# Mutating a minibinder against a Variovorax XRE-family regulator

The target was an XRE-family transcriptional regulator from Variovorax.

Target sequence: MATLLSPTAHTMRQRFGEWLKTRREDAGVTQLEMSKILGHSYVSMVSQVERGRSLIPPPDLRAWAEAINVKPKEFALQYLYWCHPEASAMLTGVDPFEAEGLEPNPKGAAANPGGHSAAAKKAKKK

Starting binder sequence: SRSVKELLEDFLESQGVEVRGKGYSLDQLVEKFQDLEEDDGVEVSQEQIALYDRVVQALNDGDVARAIAALREYVSTFNVPTARKLLAHLERNQ

This is the structural model for those sequences.
Amino acid sequence: MATLLSPTAHTMRQRFGEWLKTRREDAGVTQLEMSKILGHSYVSMVSQVERGRSLIPPPDLRAWAEAINVKPKEFALQYLYWCHPEASAMLTGVDPFEAEGLEPNPKGAAANPGGHSAAAKKAKKK
Amino acid sequence: SRSVKELLEDFLESQGVEVRGKGYSLDQLVEKFQDLEEDDGVEVSQEQIALYDRVVQALNDGDVARAIAALREYVSTFNVPTARKLLAHLERNQ
Repeated sequence: MATLLSPTAHTMRQRFGEWLKTRREDAGVTQLEMSKILGHSYVSMVSQVERGRSLIPPPDLRAWAEAINVKPKEFALQYLYWCHPEASAMLTGVDPFEAEGLEPNPKGAAANPGGHSAAAKKAKKK
Repeated sequence: SRSVKELLEDFLESQGVEVRGKGYSLDQLVEKFQDLEEDDGVEVSQEQIALYDRVVQALNDGDVARAIAALREYVSTFNVPTARKLLAHLERNQ
């Protein structure tokens, strides 16, 4: 049975995925090439992470960073910011939900899909 | 017969994704197909990931027959409209 993400958590994972895709493309590495470098059992894993449908297992973060020539510290900070925003806020003093204009615990899964997200969509538009 | 690469180019163009004449490799075209998949905010189950991955492997291998077989299983098990459209496209052109 699939577990539902909160709309805000899903949005944050998608934004990590967008950042990851940009850095991978900048490195000239395709999703297939990256999956081979990382030894993934599933060749679609990079796509699932980039679309916000899966998280990188924490033990694998350094390998993912190195596969696309991103400094491990920078990669880890981005991962925490988008995928573990509460931990990021504890470390940096910056609340990623507030910075992105998102509510961390919106009432109901569909309660505010359009009303609160306009600022967030505008702020992260590529 | 037509290659997976040619079939994917035609399919992607039919879906409004401009790929013809851009020099994309097969794996890049497969990536663009994966980008079309609908996002309904639901984490995918292990079963869905495994079936989907067999589709992706077959496409990346350029194996039309295996891709059709994998797509038939995938679309019969899950509500995946974009993959269903790809299956119809490939069956129409086999």

All structures and binding effects were computed from modelled complexes, not measured.

## 1. D27→L and D39→A

Binder D27, in helix 2, hydrogen-bonded to target T30 and lay against L32, near the like-charged E33. Binder loop residue D39 hydrogen-bonded to target H10 and Q14. Replacing both was predicted to impair binding severely. The variant could not be placed reliably on the target, so its contacts were unknown. Losing the polar anchors may have mattered, but neither mutation could be blamed alone.

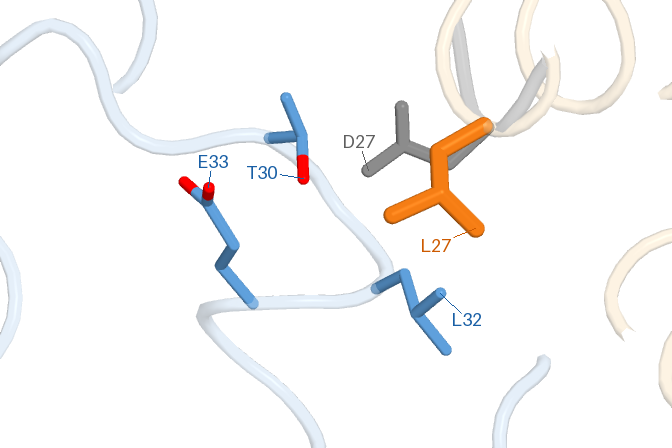
D27→L, overlaid on the starting pose near target T30, L32 and E33, with the old side chain gray, the new one orange and target residues blue. In every panel, a dashed line is a polar contact in that particular model; a bond that most other predictions lack is treated as absent in the text.

## 2. V42→Y

In the binder's loop, V42 rested against target L4. Tyrosine was predicted to improve binding, and this became the working design. The ring reached across target A2, T3 and L4. Binder G41 and E43 gained backbone hydrogen bonds to target L5 and T3, and binder D40 took over from E37 in a salt bridge with target R53. The larger side chain probably helped settle the loop along the target's N-terminus.

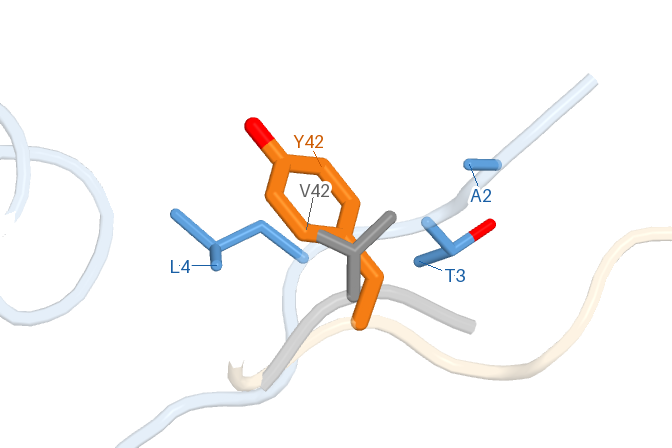
V42→Y beside target A2, T3 and L4.

## 3. A50→R

Binder A50, in helix 3, sat against the target's own Y42. Arginine was predicted to be damaging and was dropped. It only grazed that ring, and binder Q57 lost contact with target V43. A methyl group apparently fitted this close approach better than a long, charged chain.

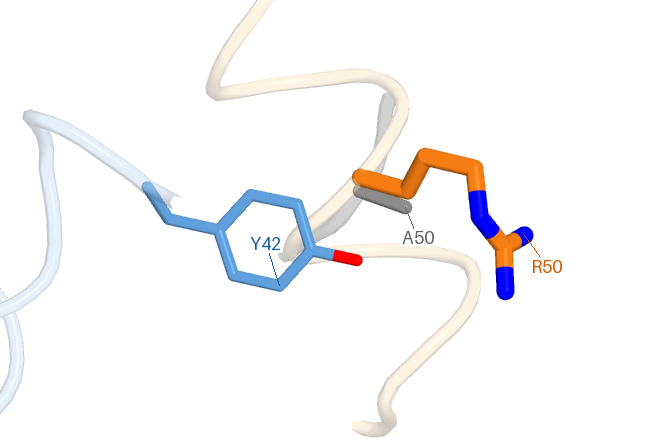
A50→R beside target Y42.

## 4. Q48→E

Q48, in binder helix 3, hydrogen-bonded to target R53. The mutation was predicted to be advantageous and joined the working design. Glutamate formed a salt bridge with R53 and a hydrogen bond to target H116, which also met binder D40, F78 and V80. Adding a complementary charge with little change in shape was the likeliest benefit.

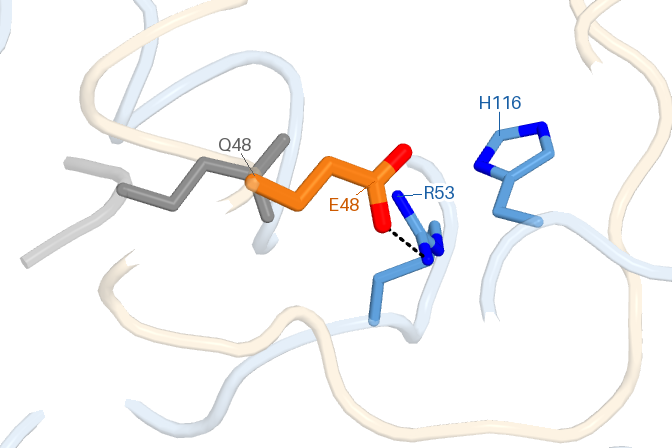
Q48→E with target R53 and H116.

## 5. E31→T and Y42→L

Binder E31, in helix 2, formed a salt bridge with target R24 and contacted Q31, though acidic E25 and E50 lay nearby. Binder Y42 covered target A2 to L4. Together, the mutations were predicted to be very damaging, and neither was kept. Threonine hydrogen-bonded to Q31 but gave up the salt bridge. Leucine made only glancing contacts, and the links from binder G41 to target L5 and binder D40 to target R53 disappeared. Either mutation could have caused the decline.

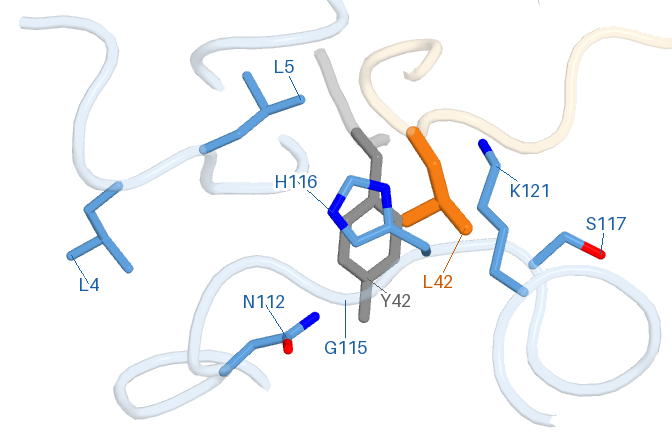
Y42→L among target residues including L4, L5, G115 and H116.

## 6. Q34→T

From binder helix 2, Q34 hydrogen-bonded to target Q31 and S47. Threonine was predicted to impair binding, so glutamine stayed. The shorter side chain merely brushed those residues and target R51, probably lacking the reach to bond with them. A new salt bridge between binder D39 and target R51 evidently did not compensate.

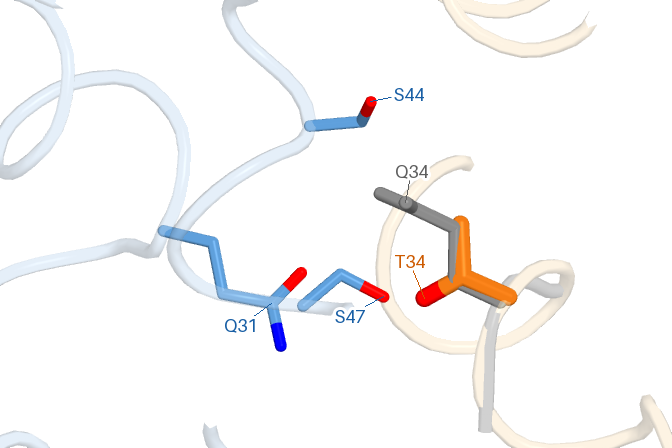
Q34→T near target Q31, S44 and S47.

## 7. S45→N and Y52→H

Binder loop residue S45 lightly touched target A2, while Y52 in binder helix 3 leaned on target S44. This design was predicted to impair binding and was set aside. Asparagine remained marginal, and histidine hydrogen-bonded to target S44 and Q48, while binder D40 and E48 lost interactions with target H116. The new bonds may have been worth less than tyrosine's packing, although the mutations were not tested separately.

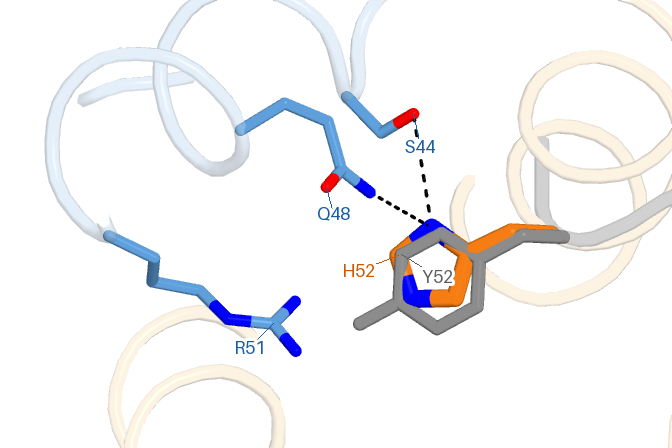
Y52→H with target S44, Q48 and R51.

## 8. D35→Y

D35, in binder helix 2, formed a salt bridge with target K21. Its replacement was predicted to be damaging, leaving the working design unchanged. Tyrosine lay against target K21 and R51 and hydrogen-bonded to Q31 and E50. These broader contacts seemed a poor exchange for a charge pair with lysine.

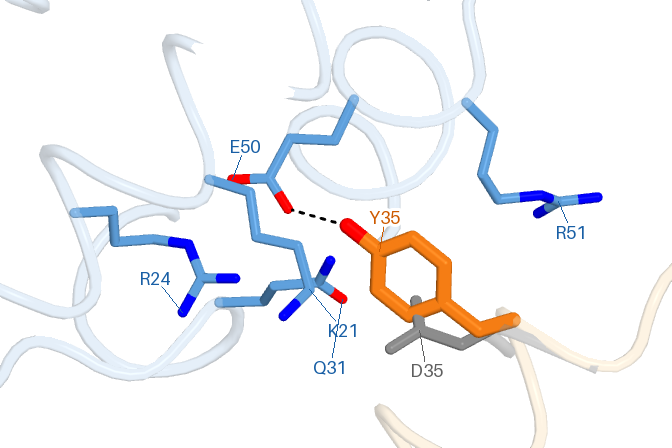
D35→Y among target K21, R24, Q31, E50 and R51.

## 9. E47→A and V56→L

Both positions lay in binder helix 3, where E47 had no lasting target contact and V56 touched target V43 and S44. The pair was predicted to impair binding greatly and was discarded. Alanine stayed clear of the target and leucine kept valine's partners, but binder D53 lost a hydrogen bond to target S44, and binder I49 and A50 lost packing. Leucine's bulk may have nudged the helix away, though an indirect effect of removing E47 was also possible.

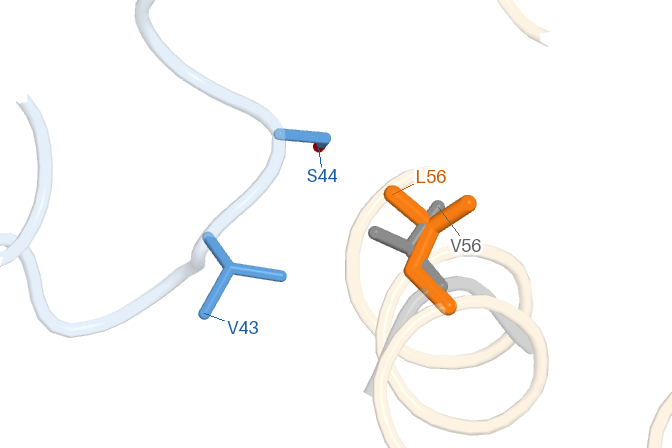
V56→L beside target V43 and S44.

## 10. E37→F and E48→K

Binder loop residue E37 formed a salt bridge with target R51, as binder E48 did with target R53, and both hydrogen-bonded to target H116. Changing them together was predicted to be highly damaging, and the design was dropped. Phenylalanine scarcely reached R51, lysine found no stable partner, and the binder shifted on the target. Repulsion between lysine and R53 was plausible, but could not be separated from the phenylalanine's effect.

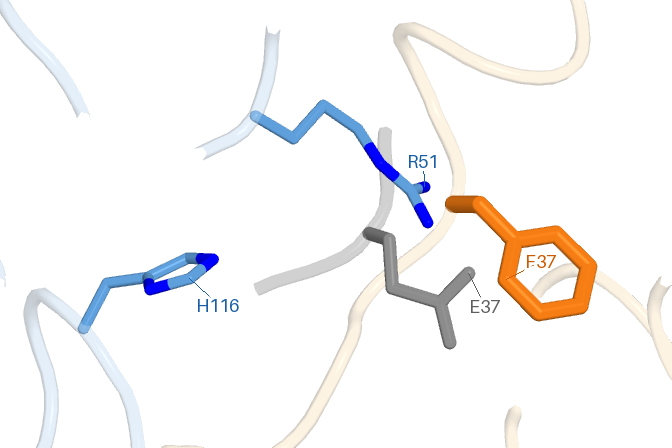
E37→F near target R51 and H116.

## 11. Y74→L

Y74, in binder helix 4, made only faint contact with target H116. Leucine was predicted to impair binding and was not adopted. It had no persistent target contact, binder F78 and V80 parted from H116, and binder V56 parted from target S44. The tyrosine may have acted indirectly, supporting the fold that positioned other residues.

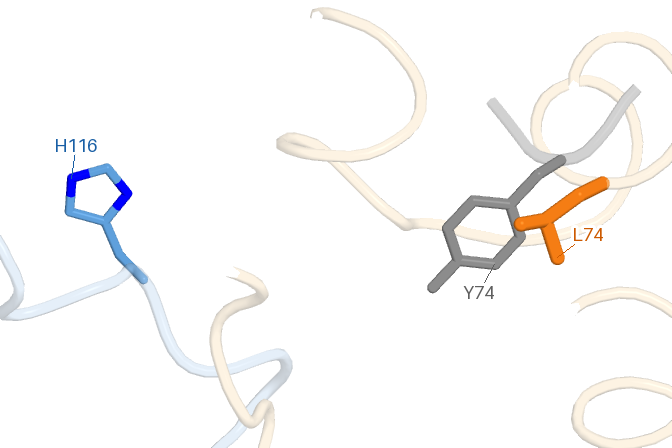
Y74→L with target H116.

## 12. V44→I

Binder loop residue V44 nestled against target Q48 and R53, sharing a backbone hydrogen bond with the latter. Isoleucine was predicted to be tolerated without clear benefit, so valine remained. These contacts all survived, although binder I49 lost touch with target Q48. The site appeared to accept either β-branched hydrophobic residue.

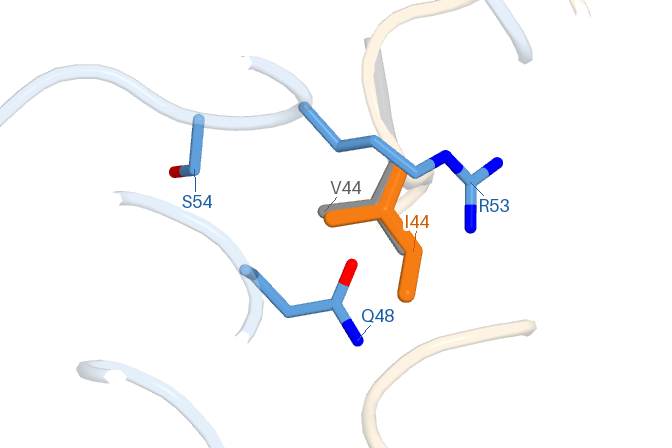
V44→I beside target Q48, R53 and S54.

## 13. D53→Y

D53, in binder helix 3, lay against target Y42 and V43 and hydrogen-bonded to the V43 and S44 backbone and the S44 side chain. Tyrosine was predicted to be severely damaging and was rejected. It bonded to the backbone of target S41 and touched S41 to V43, but the original hydrogen bonds vanished and binder I49, A50 and V56 lost packing. The ring was probably too large for a site suited to a compact hydrogen-bond acceptor.

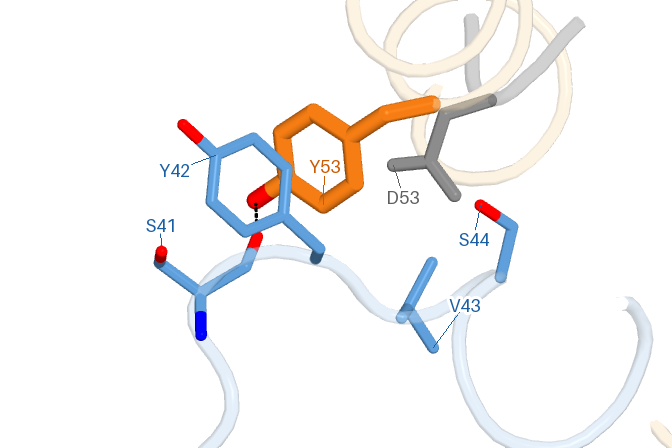
D53→Y with target S41, Y42, V43 and S44.

## 14. D53→T

The same aspartate, with its bonds to target V43 and S44, was changed to threonine. This mutation was predicted to impair binding, though less than tyrosine, and was not kept. Threonine bonded to S44 but lost the hold on the target backbone, while binder I49 and A50 came away from target Y42. A small hydroxyl side chain seemingly could not reproduce the carboxylate's geometry.

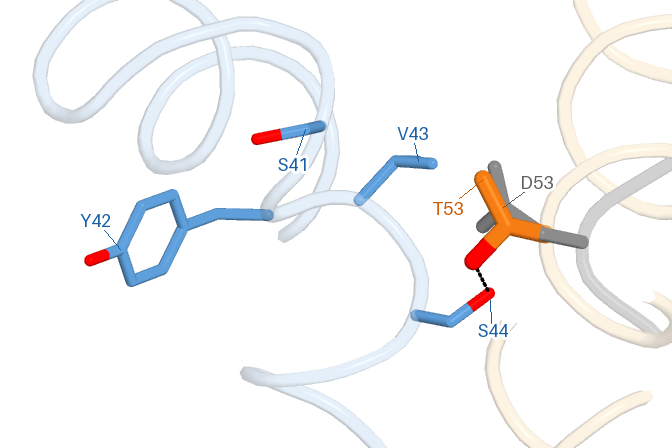
D53→T alongside target S41 to S44.

## 15. Q57→M

Further along binder helix 3, Q57 rested on target V43. Methionine was predicted to leave binding essentially unchanged, and the working design kept glutamine. The V43 contact persisted, suggesting that it needed no amide. New contacts elsewhere, from binder E37 to target R53 and binder Y42 to target G114, brought no evident gain.

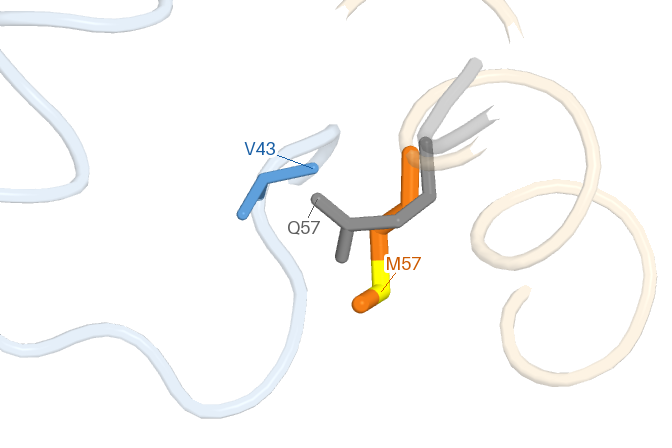
Q57→M next to target V43.

## 16. E37→R and P81→E

Binder E37 paired with target R51 and hydrogen-bonded to H116, whereas P81, in binder helix 5, had no consistent target contact. The combination was predicted to improve binding, and both mutations entered the working design. Arginine made a backbone hydrogen bond to target R51, as did binder D35, and lay against target R53 despite their like charges. Binder E81 stayed off the target, and binder D40 and E48 lost their H116 contacts. The contacts did not readily explain the gain, which might have come from a resettled loop or an effect of E81 within the binder.

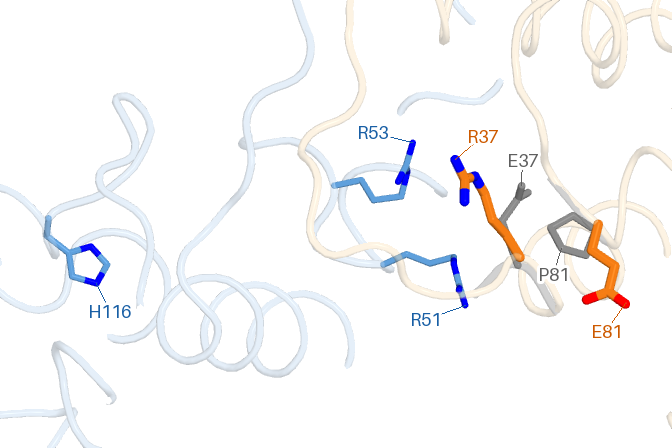
E37→R and P81→E, with target R51, R53 and H116.

## 17. D53→N

Binder D53 still gripped the backbone of target V43 and S44, along with the S44 side chain. Asparagine was predicted to be damaging, so aspartate was retained. The amide preserved the backbone bonds but lost the side-chain bond and the packing against V43. Taken with tyrosine and threonine, this suggested that the site needed both aspartate's size and its paired acceptor oxygens.

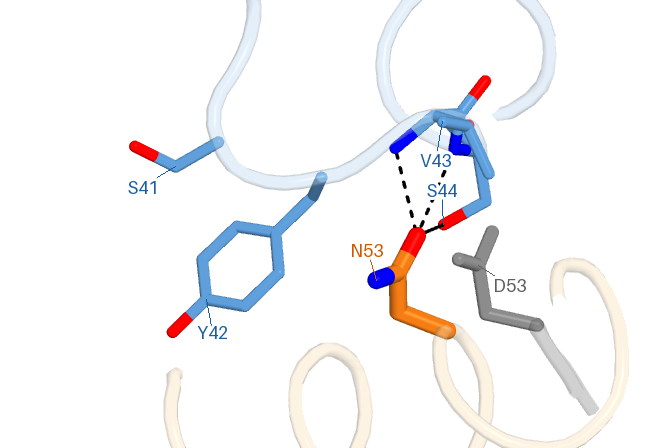
D53→N near target S41, Y42, V43 and S44.

## 18. Q28→S

Q28, in binder helix 2, only skimmed target T30. Serine was predicted to be neutral for binding and was not carried forward. Its contact with T30 was equally slight, consistent with a position at the rim of the interface.

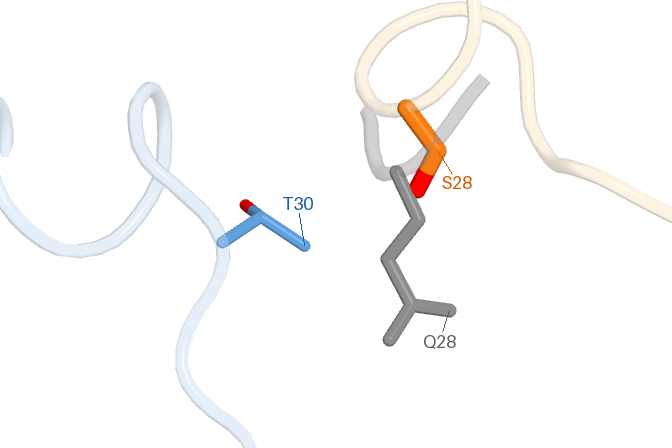
Q28→S beside target T30.

## The resulting binder

Design 16 was the best overall, carrying E37→R, V42→Y, Q48→E and P81→E. It was predicted to bind far better than the starting binder, with a confidently modelled interface.

Final sequence: SRSVKELLEDFLESQGVEVRGKGYSLDQLVEKFQDLREDDGYEVSQEEIALYDRVVQALNDGDVARAIAALREYVSTFNVETARKLLAHLERNQ

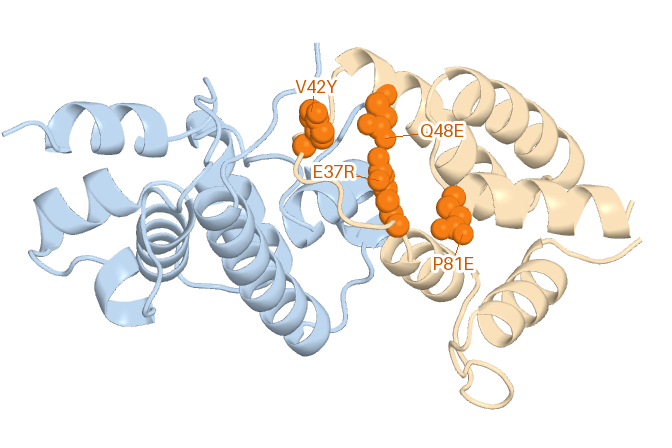
The final complex, with the target pale blue, the binder pale orange and the side chains that differ from the start as orange spheres.

## What this target wanted from a binder

The predictions favored acidic side chains facing the target's basic residues. Binder D35 paired with target K21 and binder E48 with target R53, both supported by single mutations. Binder E31, D39, D40 and E43 also formed salt bridges, but were never tested alone. Position 37 was an exception, carrying arginine in the best design, though only tested alongside E81.

In the binder's loop, the models favored tyrosine at 42 along the target's N-terminus, with valine or isoleucine at 44. In its helices, they favored the long polar reach of Q34, a small residue at 50 and especially aspartate at 53, facing target V43 and S44. Binder positions 28 and 57 allowed some variation.

The predictions argued against adding bulk at binder 50 or 53, shortening Q34, trading the charge of D35 for a ring, or replacing Y74 with leucine. Paired mutations also cast doubt on enlarging V56, replacing Y52, placing a positive charge at 48 and removing the aspartates at 27 and 39. New contacts alone did not ensure better predicted binding, particularly when they displaced a well-placed hydrogen bond or salt bridge.